A helical minibinder against ribosomal protein L17

The binder covers a largely helical surface of 50S ribosomal protein L17 from Candidatus Roizmanbacteria, where a nonpolar patch is bordered by basic side chains and histidines.

Target sequence: MKHRVAKRKFGYGYDANKMLMRQLCRNFFLEQKVTTTKERAKAMQIAVEKLVSKAKSKTEANKNHILHFFGEVALVDRLFKTVGPAFENINGGYTKMTLLKQRQSDGAMMAQITWAHPLQKKEVKPEIK

Starting binder, 63 residues: SLEEMIEDYDKAEAKLIKELEEKGVEAGNEYFGKDFDSANDALDYMMFEFIAEVEEYLKEHNQ

Folding the sequences together gives this model.
Amino acid sequence: MKHRVAKRKFGYGYDANKMLMRQLCRNFFLEQKVTTTKERAKAMQIAVEKLVSKAKSKTEANKNHILHFFGEVALVDRLFKTVGPAFENINGGYTKMTLLKQRQSDGAMMAQITWAHPLQKKEVKPEIK
Amino acid sequence: SLEEMIEDYDKAEAKLIKELEEKGVEAGNEYFGKDFDSANDALDYMMFEFIAEVEEYLKEHNQ
């Protein structure tokens, strides 16, 4: 029999933090940029890059995990069809952080996260002029 | 360092994924001392706990 430890232990704030981070990552994949505090931006950057790494490996397990993470098939498709292939030849460094001004209300350093490289550029278009 | 934390996480995640494939959610329950509903819940927990640890680390070392 397992002991009962799930009620008020350390993980009480876990669900709120999980929802916030999931929302930040989702917004990033949809809008391709996110602005938040510097520390949260770096943490989100790490989460996004791990999700990109999973999207580069087109296994059923990775697809199912990312689908469980977001709950949106269209977002999963974007990750596997566009994001993963865009970074297939590099390991890490998929995003970049740009420091912004301090937020006046509390002095928090703000940062913006963007993709380090264009995700979709159909360079195969015959623009050979 | 943050890079060491990330490397340690990646190794631990790869190992846990393999154990989850072999033993199911019980591998996650053993690893974290919790009672997860599924293997994916254990993986979500692992990632979010790590990200929280990273955020805390950065707050302590950005001074």

The binder's third helix lays Phe48 and Ile51 across the patch around target Met21, while its first helix offers acidic groups to target Lys50 and Lys54. All structures and outcomes here are computed, with each replacement judged from a predicted interface and nothing measured. Every step starts from the template, the best design so far.

Step 1. The replacement p.Leu58Asp alters a third-helix leucine resting against target Glu39 and Lys42. The variant is expected to be a weaker binder and is set aside. It cannot be placed reliably on the target. Aspartate probably loses nonpolar contact with those side chains while bringing negative charge near Glu39.

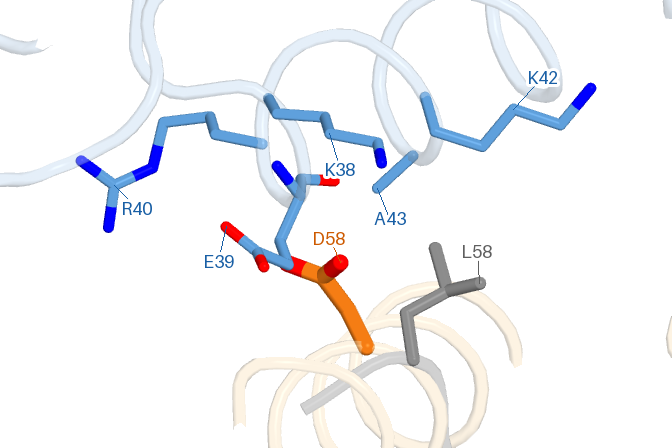
The p.Leu58Asp variant is laid onto the template's pose near target Glu39 and Lys42, with the old side chain gray, the new one orange and target residues blue. Here and below, any dashes link polar atoms that lie close in one sampled model; the text follows the consensus of the predictions, so the two can differ.

Step 2. In the first helix, p.Glu13His and p.Ile17Val change a glutamate salt-bridged to target Lys54 and an isoleucine that grazes it. A weaker binder is expected, so the template stays. The binding position becomes uncertain. Loss of the charge pair is plausible as a cause, though the replacements are not separated.

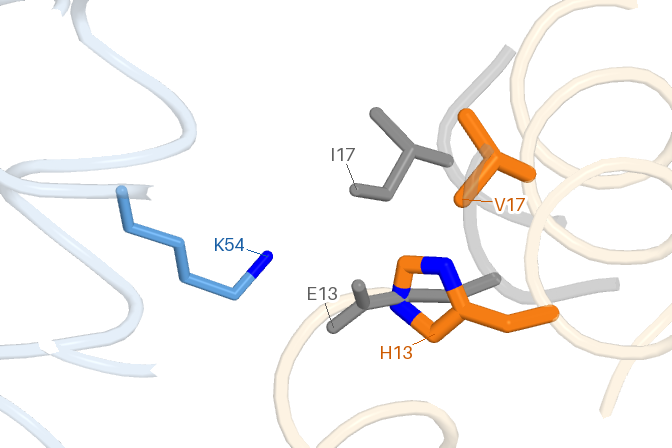
The replacements p.Glu13His and p.Ile17Val are shown with target Lys54.

Step 3. With p.Ile51Leu, the change falls on the third-helix residue seated among target Met21, Ala43, Ile46 and Ala47. This design is expected to be a stronger binder and becomes the template. Leucine keeps the same partners, while binder Leu2, Met47 and Phe50 lose contacts. The contacts do not explain the gain, although leucine generally suits a helix better.

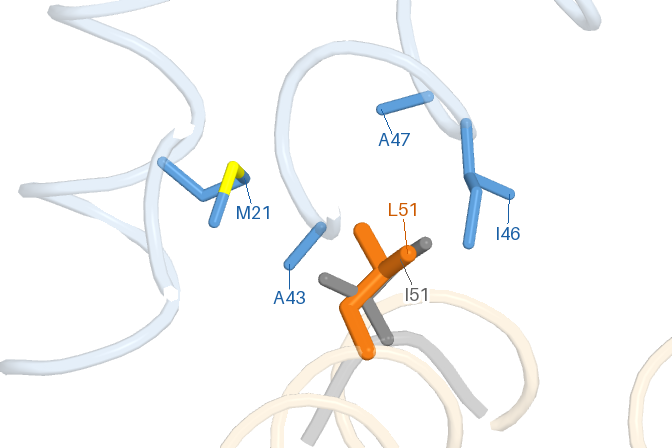
Target Met21, Ala43, Ile46 and Ala47 surround p.Ile51Leu.

Step 4. Here p.Glu30Leu alters a second-helix residue brushing target Lys2, and p.Leu43Lys a third-helix residue leaning on target His65. The pair is expected to give a weaker binder and is dropped. Neither new side chain holds a contact, and binder Asn40 also leaves His65. Poorer cover of that histidine may contribute.

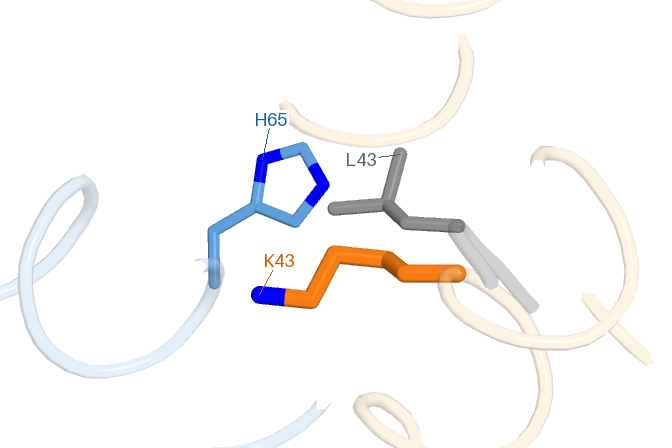
The replacement p.Leu43Lys is shown beside target His65.

Step 5. The third-helix ring changed by p.Phe50Asp only skims target Ile46 in the template. We expect a weaker binder, and phenylalanine stays. Aspartate finds no lasting partner, and target Lys50 loses binder Tyr9 while gaining a salt bridge to binder Glu13. Perhaps the ring supports the binder's own helix packing.

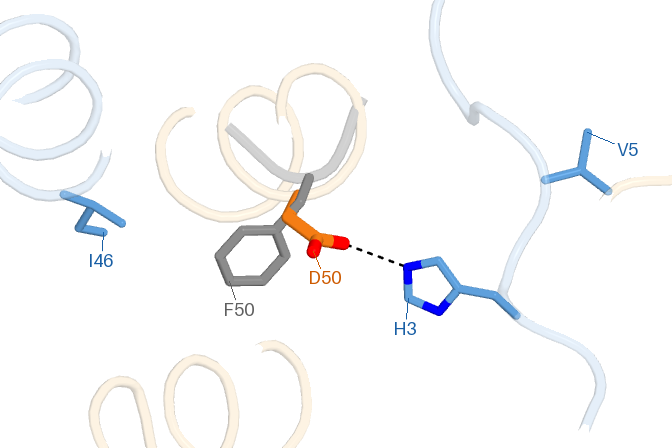
The replacement p.Phe50Asp appears with target His3, Val5 and Ile46.

Step 6. In the second helix, p.Tyr31Thr exchanges a tyrosine that has no persistent contact with the target. The variant is expected to bind about as well as the template, which is retained. Threonine makes no lasting contact either, suggesting that the ring is dispensable.

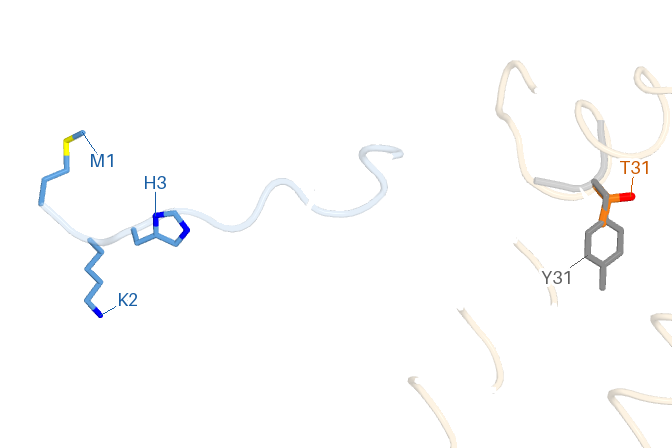
Target Met1, Lys2 and His3 are drawn with p.Tyr31Thr.

Step 7. Together, p.Leu43Val and p.Leu51Ala alter the leucine against target His65 and the one among target Met21, Ala43, Ile46 and Ala47. A much weaker binder is expected, and both leucines stay. No dependable pose emerges. The smaller side chains probably leave the interface underfilled, but their shares of the loss are unknown.

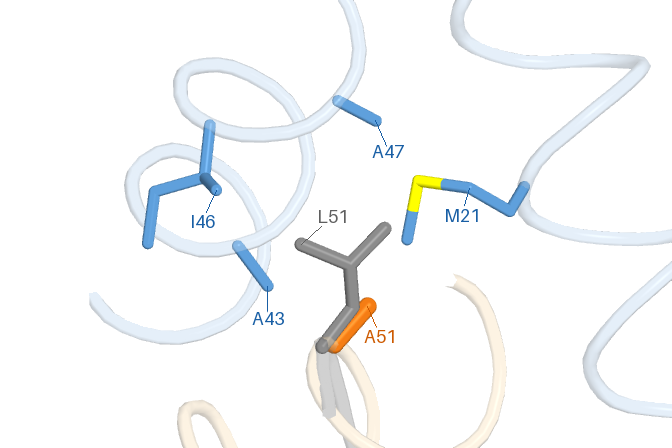
The replacement p.Leu51Ala is shown among target Met21, Ala43, Ile46 and Ala47.

Step 8. On the third helix, p.Phe48Leu changes a ring touching target Tyr14, Lys18, Met21 and Phe69, and p.Glu55Met a glutamate lying by target Glu39 and salt-bridged to Arg40. The result is expected to be a stronger binder, and both carry forward. Leu48 keeps Lys18 and Phe69, Met55 reaches Met21, Arg40 and Ala43, and binder Asp44 gains target Phe69. Wider nonpolar cover from methionine may outweigh the lost salt bridge, though this step cannot divide the credit.

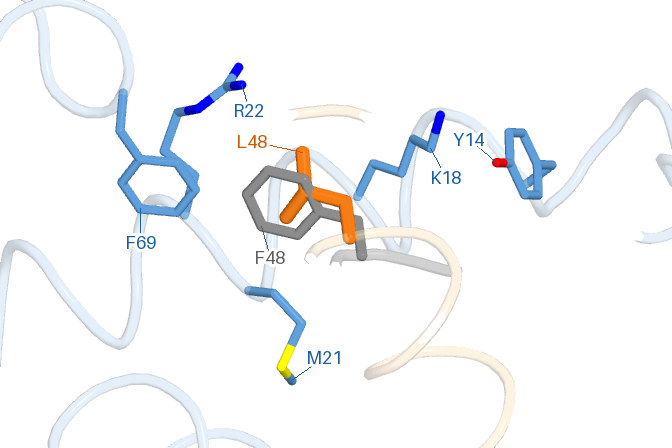
The replacement p.Phe48Leu faces target Tyr14, Lys18, Met21 and Phe69.

Step 9. The replacement p.Glu13Leu acts alone on the first-helix glutamate paired with target Lys54. This one is expected to be a much weaker binder and is discarded. As in step 2, its placement is unreliable. Both results suggest that this position needs negative charge against the target's lysines.

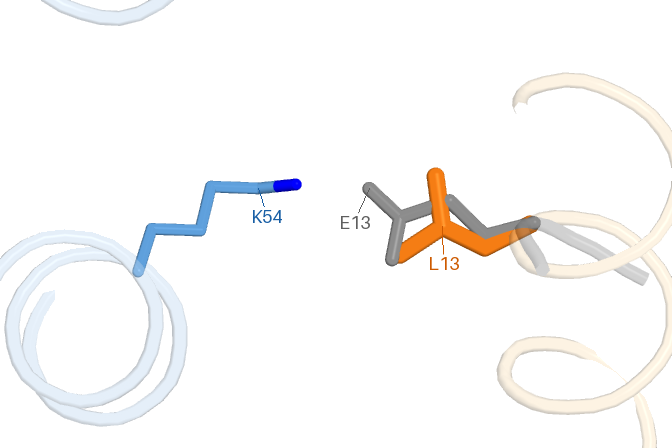
The p.Glu13Leu variant is laid onto the template's pose beside target Lys54.

Step 10. Also in the first helix, p.Lys15Glu and p.Ile17Glu change residues that lightly touch target Lys2 and Lys54, respectively. A stronger binder is expected, making this the template. The binder shifts: Glu17 takes over the bridge to Lys54, Glu13 moves to target Lys50, and Glu15 has no regular partner. Binder Met47 and Leu48 gain target Ala47 and Tyr14, while Asp44 and Leu48 leave target Phe69. Better charge matching is a likely reason, with neither replacement isolated.

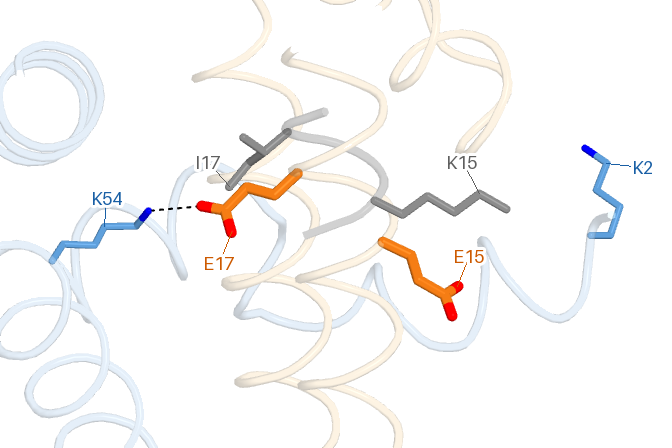
The replacements p.Ile17Glu and p.Lys15Glu are shown with target Lys54 and Lys2.

Step 11. With p.Lys23His, a first-helix lysine lacking any stable target contact is exchanged. The variant is expected to be a weaker binder, so lysine remains. Histidine also finds no partner, and the contacts leave the loss unexplained.

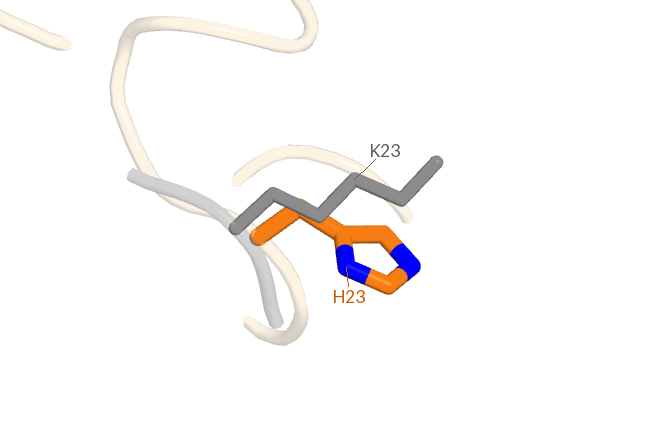
The replacement p.Lys23His is shown with no target residue close enough to draw.

Step 12. In the third helix, p.Tyr45Phe alters a tyrosine that lies against target Tyr14 and shares a backbone hydrogen bond with it, while p.Ala52Val alters an alanine grazing target Asn17. Together they are expected to make a weaker binder, and neither is kept. Phe45 merely brushes target Lys18, Val52 meets Tyr14 and Asn17, and binder Leu48 loses Tyr14. Binder Glu13 returns to target Lys54, and Asp44 gains target Arg22 and Phe69. The missing hydroxyl or the added bulk could unsettle the fit around Tyr14.

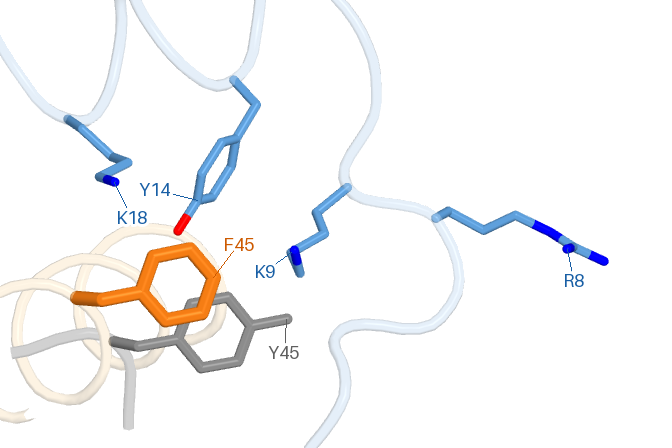
Target Tyr14 and Lys18 are drawn with p.Tyr45Phe.

Step 13. The replacement p.Glu56Arg reverses a third-helix charge that has no consistent target partner. Again a weaker binder is expected, and the template stands. Arginine gains no lasting contact, so the contacts offer no explanation, though positive charge may be unwelcome near this basic surface.

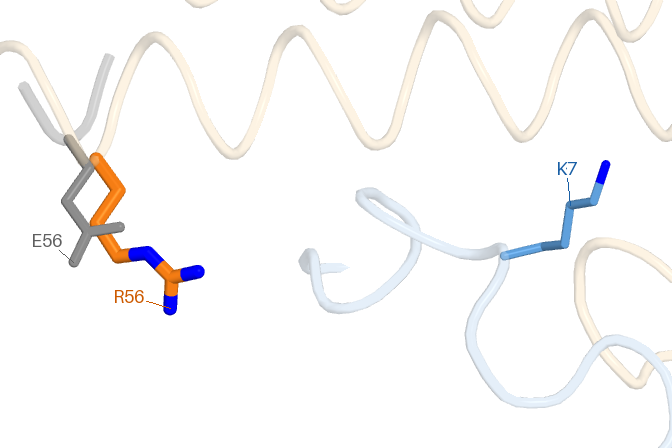
The replacement p.Glu56Arg appears with target Lys7.

Step 14. With p.Met55Tyr, the change is to the methionine spanning target Met21, Glu39, Arg40 and Ala43. The design is expected to be a much weaker binder and is not adopted. Tyrosine retains only Glu39 and Arg40. The binder moves, its Tyr45 leaving target Tyr14 and its Glu13 trading target Lys50 for Lys54. A rigid ring apparently cannot follow methionine's path to Met21.

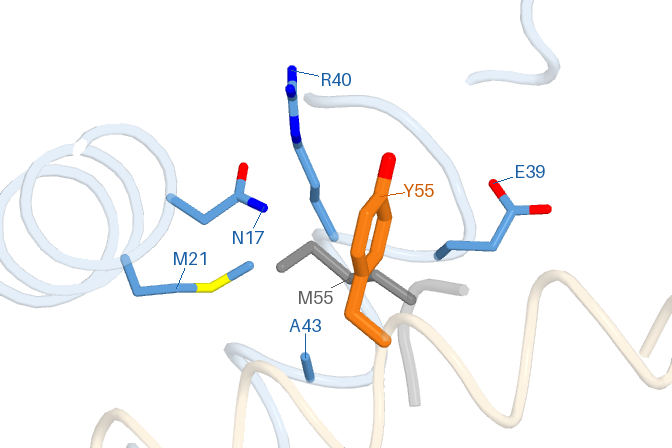
Target Met21, Glu39, Arg40 and Ala43 are shown around p.Met55Tyr.

Step 15. Next, p.Leu48Tyr and p.Met55Val alter that same methionine and the leucine that touches target Tyr14, Lys18 and Met21 and has a backbone hydrogen bond with Asn17. We expect a much weaker binder, and the template is unchanged. Tyr48 adds target Phe69 but lacks the Asn17 bond, while Val55 loses Met21 and Ala43. Valine is probably too short, though tyrosine may share the blame.

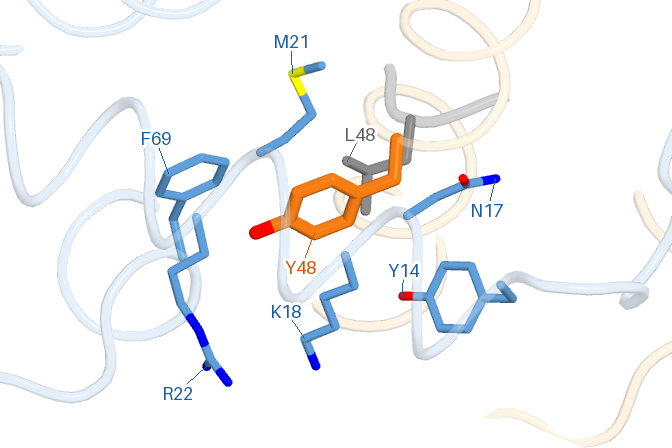
The replacement p.Leu48Tyr is shown with target Tyr14, Asn17, Lys18, Met21 and Phe69.

Step 16. On its own, p.Leu48Phe restores the starting residue beside target Tyr14, Asn17, Lys18 and Met21. The reversion is expected to be a weaker binder, so leucine stays. The ring keeps those partners and adds target Arg22 and Phe69, but binder Leu43 loses target His65. Aromatic bulk may disturb the seating of the helix, consistent with steps 8 and 15.

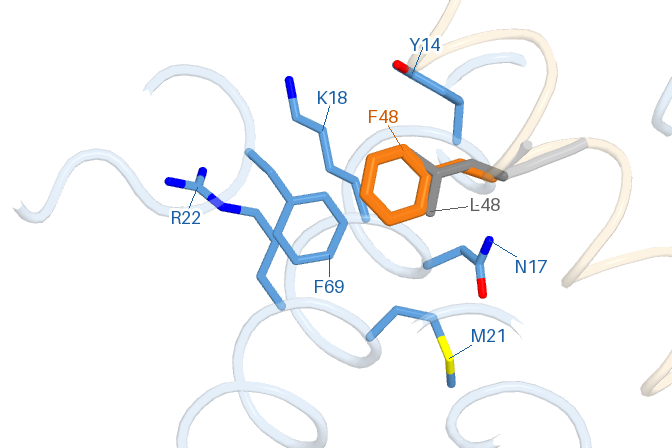
The replacement p.Leu48Phe sits among target Tyr14, Lys18, Met21, Arg22 and Phe69.

Step 17. The replacement p.Tyr31Lys revisits the second-helix tyrosine, which has no enduring target contact. This variant is expected to be a stronger binder and becomes the template. Lysine has no regular partner either, but in the following loop binder Phe36 meets target Phe10 and binder Asp37 forms a salt bridge with target Lys9. The benefit seems indirect and, since threonine was neutral earlier, may require more than removing the ring.

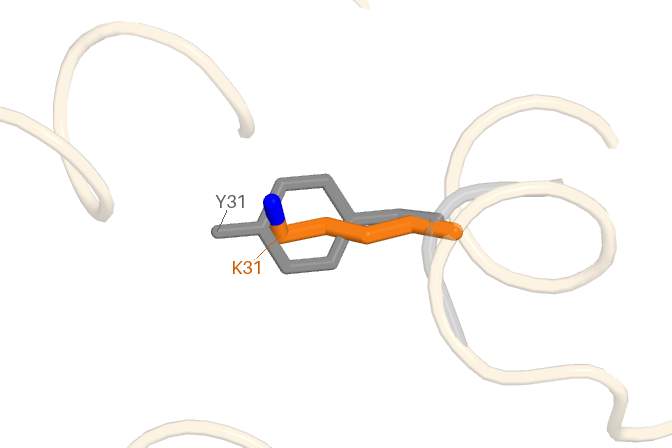
The replacement p.Tyr31Lys is shown with no target residue near enough to include.

The best design overall carries p.Lys15Glu, p.Ile17Glu, p.Tyr31Lys, p.Phe48Leu, p.Ile51Leu and p.Glu55Met. It is expected to be a much stronger binder than the starting design, and its interface is predicted with confidence.

Final binder: SLEEMIEDYDKAEAELEKELEEKGVEAGNEKFGKDFDSANDALDYMMLEFLAEVMEYLKEHNQ

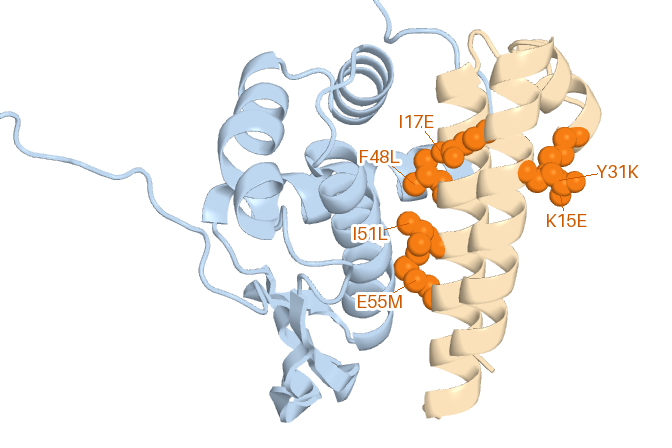
The whole final complex shows the target in pale blue, the binder in pale orange and the side chains that differ from the start as orange spheres.

For this target, the predictions favor aliphatic side chains along the binder's third helix: leucines at 48 and 51 and a flexible methionine at 55, all converging on target Met21. At the flanks, they favor keeping binder Leu43 against target His65, Leu58 against target Glu39 and Lys42, and Tyr45 against target Tyr14, although the evidence for Leu43 and Tyr45 comes from paired replacements.

At the basic rim, they favor binder glutamates at 13 and 17 for target Lys50 and Lys54. Binder Asp41 and Asp44 hydrogen-bond to the target's histidines but were never varied. Lysine at binder position 31 appears to help the adjoining loop reach target Lys9 and Phe10.

The predictions argue against rings at binder positions 48 and 55, aspartate at 50 or 58, loss of the charge at 13, and probably short side chains at 51 and 55.